The target is the glycine cleavage system H protein, and its sequence, which may be one domain of the whole, is: MSEVLDNLRYSEEHEWAQQGEGQIVRVGITDHAQHLLGDIVFVEFPEIGTAVSAGDSVGSIESVKTVSELYSPISGTVTRVNEALEDSPELLNGQPYGEGWIYEVEIEGDYASATAGLLDAAAYRELVGE
The binder is a nanobody, and the design we started from is: QVQLQESGGGLVEAGGSLRLSCLGSGLISSARALGWFRQAPGKEREFVASIIWKNDKTNYADSVKGRFTISRDNAKNTVYLQMSSLKPEDTAVYYCAGNWRGRPRVWGQGTQVTVSS

Structure prediction before any mutation:
Amino acid sequence: MSEVLDNLRYSEEHEWAQQGEGQIVRVGITDHAQHLLGDIVFVEFPEIGTAVSAGDSVGSIESVKTVSELYSPISGTVTRVNEALEDSPELLNGQPYGEGWIYEVEIEGDYASATAGLLDAAAYRELVGE
Amino acid sequence: QVQLQESGGGLVEAGGSLRLSCLGSGLISSARALGWFRQAPGKEREFVASIIWKNDKTNYADSVKGRFTISRDNAKNTVYLQMSSLKPEDTAVYYCAGNWRGRPRVWGQGTQVTVSS
């Protein structure tokens, strides 16, 4: 049974958005996604400074058995990537909501507006059948 | 850049055994993971088995669990796939693949395995 955190917003592509300070939103993959992928060995990060729109393919995650696209759950500008994943991509498997975060996006306006199209935890649990 | 070369494929009868080898031309010991995929005619390439280099954690596709074993030999710069209880549906081109820091998966050229009934 995959873990779903109550205070995050989720995409149908199994990425989460977490409110940070100011206009920063942190993004990663869900516990469900890391289970489906298996052992993760490589992350292709979005480029810092790139403007992205919700739903854009911005990078990828490669596991021992497959490659999955990263689709930004929100619109904004990429400001930071988790460089720890270059040496320790397995953090995505062990701590998908913690040290396994992938990138941060600076949004325009407030978090509620920027994430209005995303699923809350209850809706996401229904999506993944939990 | 490491190049991967498979060997050991061939024709084998159902119920038989075969060992595939994957030799690296360079620093295979720096890989994060190595593994095997296969592609039967008219089908998409599918995952078979993998090994995480630093801790020997293995993974297998359900269709091969209990019949196939992945292993490595650091001194020979080689990864193996021991195949037992072979079935006609195991017939495919088998590809060695590896993952290194900072780059996408690297593929070998493939070796044909044919299992006759």
Every structure here, and every effect on binding, is a plausible guess from a structure prediction model; nothing was measured.

In the first round the mutation was N59K, in the binder's CDR2, with residues counted sequentially along each chain, not by an antibody scheme. Against the reference, meaning the best design so far and here the starting one, it is predicted to weaken binding severely. N59 had made a hydrogen bond to the target's D39, a loop residue. With K59 the model gave no placement it could trust, so there are no new contacts to read. A positive lysine ought to suit a negative aspartate, so charge is unlikely to be the trouble; the longer side chain may simply have been hard to fit. N59 stayed in the reference.

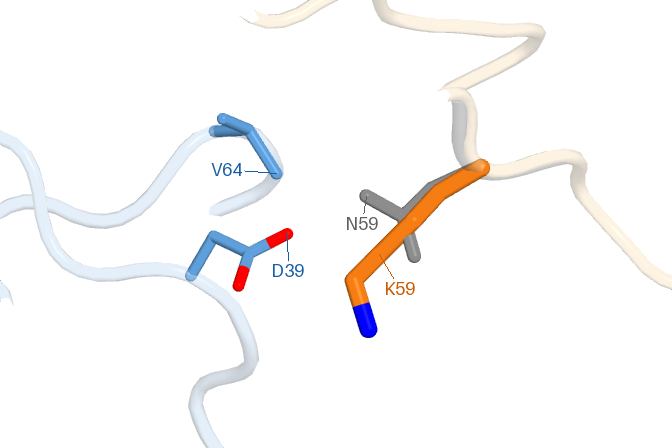
N59K laid onto the earlier design's pose, with the target's D39 and V64; the old side chain is gray, the new one orange and the target's residues blue. These views use one predicted model apiece and draw its polar contacts as dashes; some don't hold up in repeat predictions, and the text doesn't count them.

The next round stayed in CDR2 with I52Y. This mutation is predicted to impair binding, again by a wide margin. In the reference, the binder's I52 was a greasy side chain resting against the target's D39. Once tyrosine replaced it, the model could not settle on a dependable arrangement of the two proteins. Tyrosine is larger than isoleucine and carries a polar hydroxyl, and a likely reading is that this spot had no room for the extra bulk. The reference kept I52.

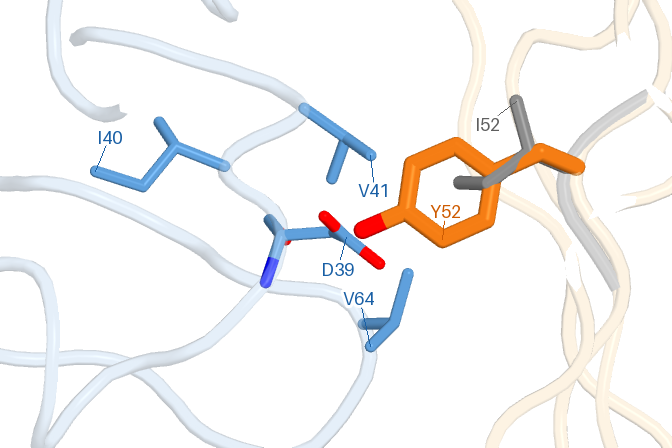
I52Y laid onto the earlier design's pose, with the target's D39, I40, V41 and V64.

Then came S50Y, at the start of the same CDR2 stretch. It is predicted to weaken binding by a large amount, even though the new side chain found partners. S50 had only rested against the target's V64. Y50 touched both V64 and D39 and added a hydrogen bond to D39, while the binder's A33 came up against V64 as well. The costs fell on the neighbors: F47 lost its contact with V64, N59 its hydrogen bond to D39, and R101 its salt bridge with E86. Perhaps the large ring won its own contacts by displacing others. Serine was kept.

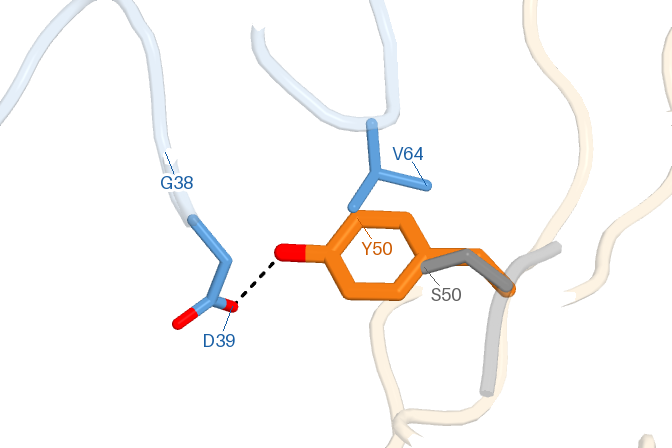
S50Y, with the target's G38, D39 and V64.

The fourth round moved to CDR1 with R32N. The mutation is predicted to impair binding greatly. In the reference, R32 was busy: its side chain made hydrogen bonds to the backbone of the target's V41 and E86, and it also lay against V41 and P89. With asparagine there, no reliable pose emerged, so we can't say which of those contacts survived. Asparagine is polar but much shorter than arginine and has no charge, so it may have been too small to cover the same ground. R32 remained in the reference.

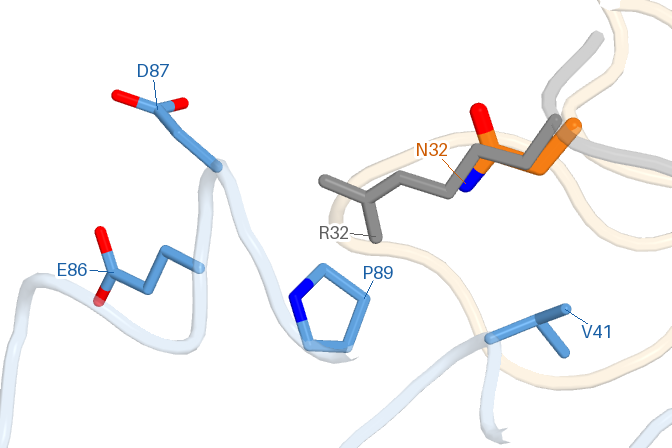
R32N, with the target's V41, E86, D87 and P89.

Round five was R103M, in CDR3. Here binding is predicted to weaken, plainly but less drastically than in the rounds before. R103 had only grazed the target's F42, a strand residue, and M103 did just the same. The mutation swapped a positively charged side chain for a neutral, greasy one of fairly similar length, but the contacts don't explain why that should matter. The arginine stayed.

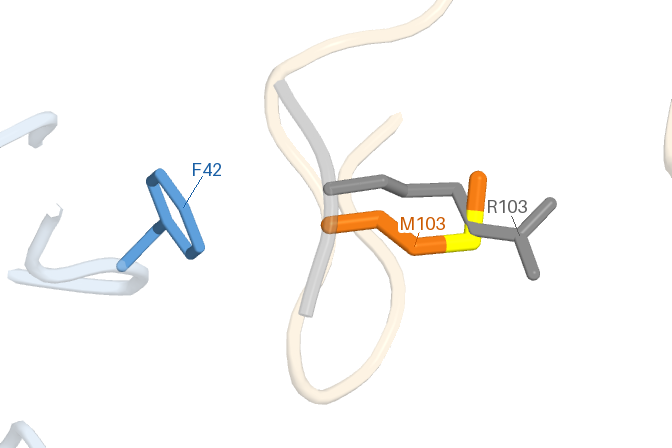
R103M, with the target's F42.

Next, back in CDR1, was A33M. It is predicted to weaken binding strongly. Looking only at position 33, you might have expected the opposite: A33 had scarcely met the target's V41 and V64, whereas M33 packed firmly against both. But elsewhere N59 lost its hydrogen bond to D39, and R105 lost both its packing against E62 and its hydrogen bond to the backbone of V64. The bigger side chain probably took up space that the surrounding contacts needed. Alanine was retained.

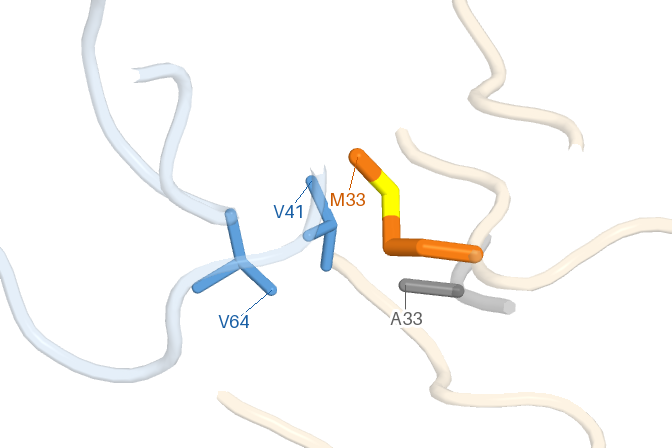
A33M, with the target's V41 and V64.

The seventh round tested R101Y in CDR3. This one, too, is predicted to impair binding by a large margin. The binder's R101 had formed salt bridges with two acidic residues on the target's helical side, E86 and D87. With Y101, the model offered no pose worth trusting. Tyrosine is large and can form hydrogen bonds, but it has no positive charge to set against two negative ones, and that is the likeliest reason for the loss. The reference went on with R101.

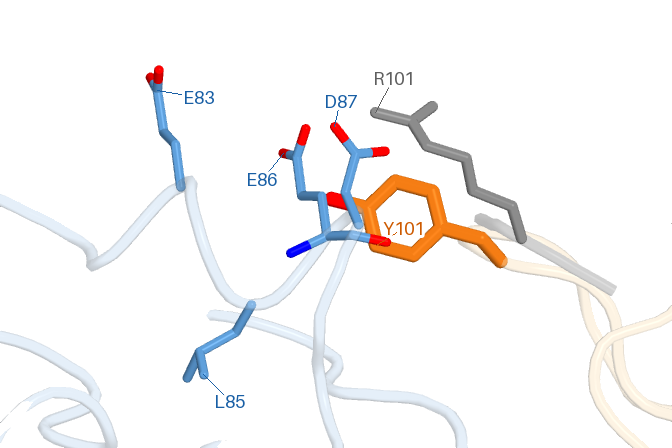
R101Y laid onto the earlier design's pose, with the target's E83, L85, E86 and D87.

Position 52 came up again in the following round, this time with I52L. The mutation is predicted to strengthen binding, and clearly so. The listed contact did not change: I52 had rested against the target's D39, and L52 did too. Isoleucine and leucine have the same atoms, branched differently, so size and greasiness were preserved and only the shape changed. Leucine's shape may fit slightly better, though the contacts alone don't show it. L52 was carried forward, and the reference was now the starting design plus I52L.

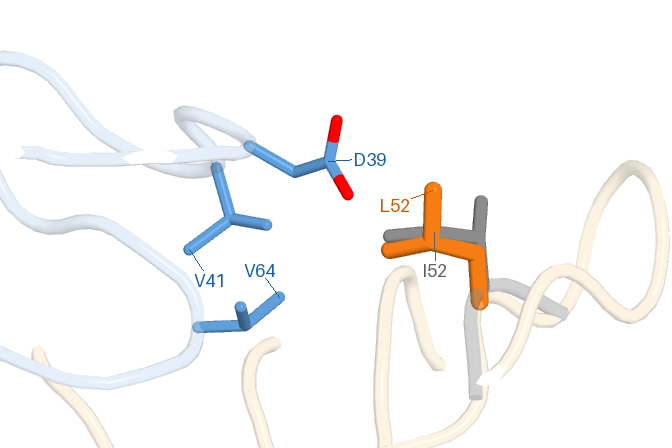
I52L, with the target's D39, V41 and V64.

Round nine went straight back to that residue with L52P. Against the new reference, it is predicted to weaken binding severely. L52's contact with the target's D39 could not be followed, because the proline version gave no firm pose. Proline is nonpolar as well, so greasiness by itself does not seem to be enough here. Its side chain is smaller and tied back to its own backbone, which may have left it unable to fill leucine's place. L52 stayed.

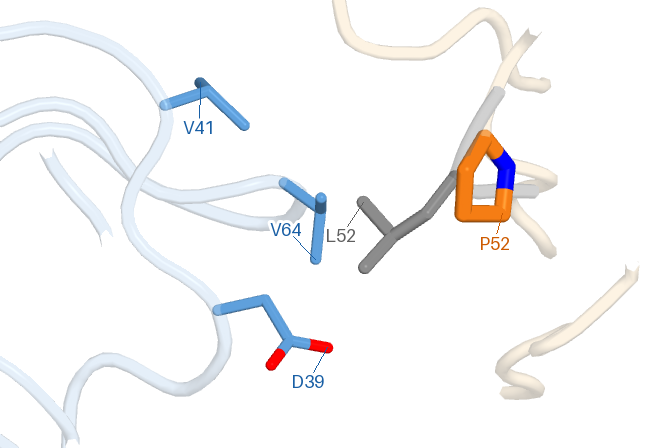
L52P laid onto the earlier design's pose, with the target's D39, V41 and V64.

After that came N55D, further along CDR2. Predicted binding was essentially unchanged. N55 had no lasting contact with the target, and neither did D55. The mutation added a negative charge, which might have been unwelcome close to the target's acidic residues, but out here it probably had little to act on. With nothing gained, the reference kept N55.

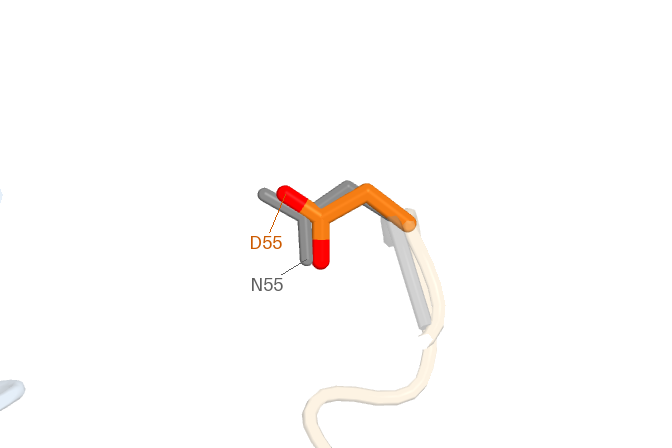
N55D, where no target residue is close enough to be drawn.

R103M then had a second hearing, now in the reference carrying L52. It is predicted to impair binding again, and this time the drop was large. The binder's R103 had brushed against the target's F42, and M103 lost even that light touch. So slight a contact seems too little to account for so big a fall, and the contacts offer no better reason. What we can say is that methionine did worse than arginine in both backgrounds. R103 was kept.

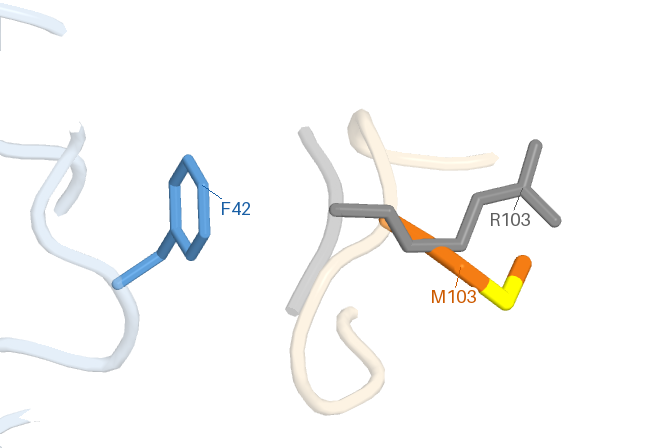
R103M in the reference carrying L52, with the target's F42.

Round twelve returned to CDR1 with R32H. The mutation is predicted to improve binding plainly. In this reference, R32 made hydrogen bonds to the backbone of the target's V41 and E86 and lay against P89. H32 gave those up and packed on V41 instead. CDR3 rearranged too: R101 exchanged its salt bridges with E86 and D87 for one with E90, plus a hydrogen bond to the backbone of D87, while G102 and E86 formed a hydrogen bond backbone to backbone. Histidine is shorter than arginine but brings a flat aromatic ring, which may suit greasy V41 in a way that small, polar asparagine could not. H32 joined L52 in the reference.

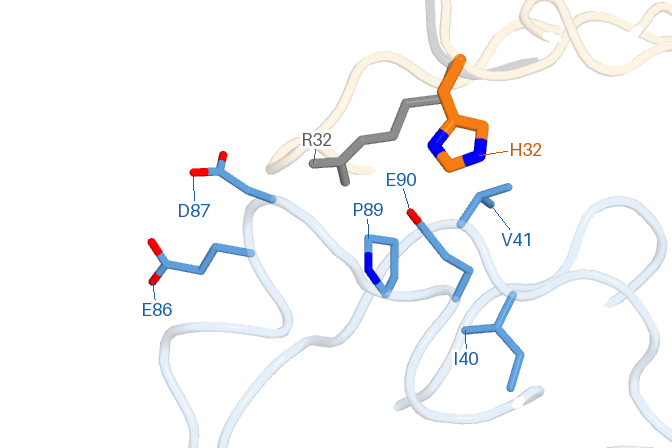
R32H, with the target's I40, V41, E86, D87, P89 and E90.

N59 was then revisited with N59G. Binding is predicted to stay about level. In the current reference, N59 no longer did much, only skimming the target's D39, and G59 made no steady contact at all. R105 also lost its hydrogen bond to the backbone of V64. Glycine has no side chain to speak of, so the likely message is that N59's was contributing little by this stage. The reference was left as it was, with N59.

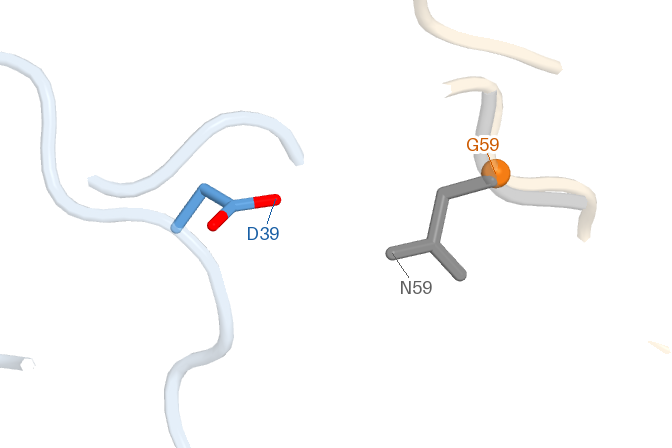
N59G, with the target's D39.

The next mutation was A33W, in CDR1. It is predicted to weaken binding heavily. A33 sat lightly beside the target's V41 and V64, and with W33 the model reached no pose that could be relied on. Tryptophan is the largest of the natural side chains, and, as with methionine earlier, bulk at this position is the probable culprit. Alanine stayed in the reference.

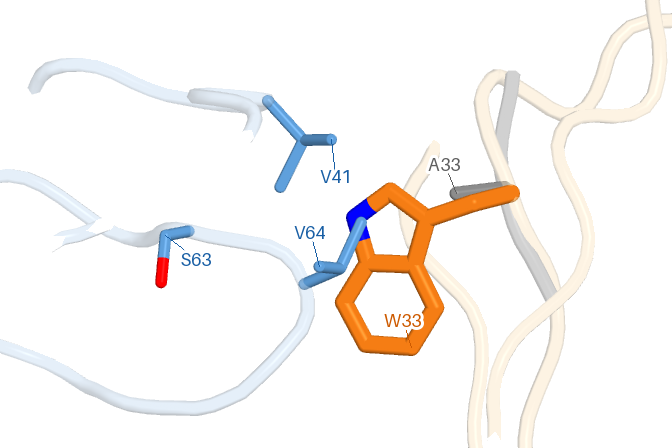
A33W laid onto the earlier design's pose, with the target's V41, S63 and V64.

Round fifteen was W53I, in CDR2. It is predicted to strengthen binding by a clear step. Yet neither W53 nor I53 made steady contact with the target, and the changes seen elsewhere were losses: K57 no longer packed on D39, and R105 gave up its hydrogen bond to the backbone of V64. The contacts therefore don't explain the gain. One possibility is that a smaller side chain, without the large aromatic surface, suited the loop itself better. I53 was carried forward.

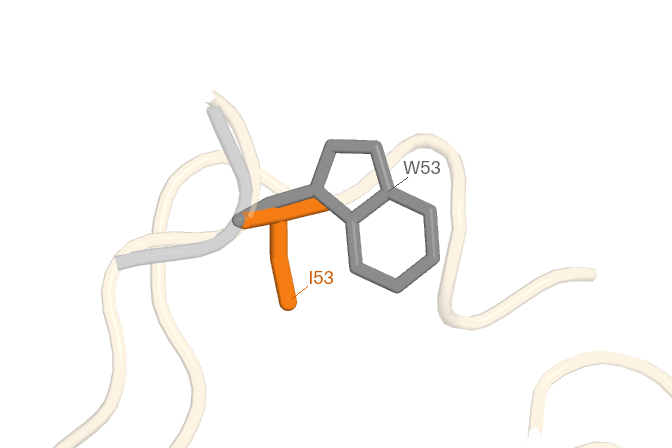
W53I, where no target residue is close enough to be drawn.

That left the starting design plus I52L, R32H and W53I as the best of the series, predicted to bind far more strongly than the start: QVQLQESGGGLVEAGGSLRLSCLGSGLISSAHALGWFRQAPGKEREFVASILIKNDKTNYADSVKGRFTISRDNAKNTVYLQMSSLKPEDTAVYYCAGNWRGRPRVWGQGTQVTVSS

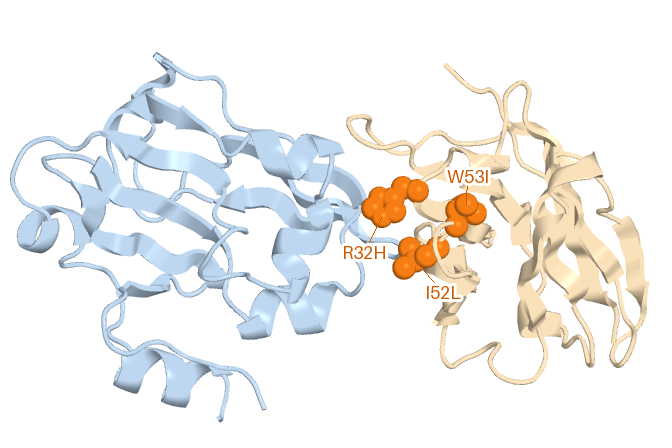
The whole final complex, target pale blue and binder pale orange, with the side chains that differ from the start as orange spheres.

So what does this target seem to want from a binder? Around D39, V41 and V64, the predictions favor a close, modest fit. Position 52 should be greasy and mid-sized, leucine over isoleucine, with tyrosine and proline avoided. Positions 50 and 33 should stay small: tyrosine at 50, and methionine or tryptophan at 33, all did badly, even when they added contacts of their own. At 59, lysine is best avoided, while glycine cost nothing in a later background.

Toward the acidic helical side, E86, D87 and E90, the predictions favor a positive charge at 101, where tyrosine failed. Position 32 favored histidine over arginine, and asparagine fared poorly there. Arginine is worth keeping at 103, for reasons the contacts leave open, and so is isoleucine at 53, while 55 seems indifferent to a negative charge.

In the final model, F37 and F47 also lay against K65, K57 paired with D39, N99 and R105 held the strand around E62 and S63, and P104 met F42. None of these was mutated, so their importance is inferred from contacts alone. The broader lesson is to judge a new side chain by what its neighbors keep as well as by what it touches.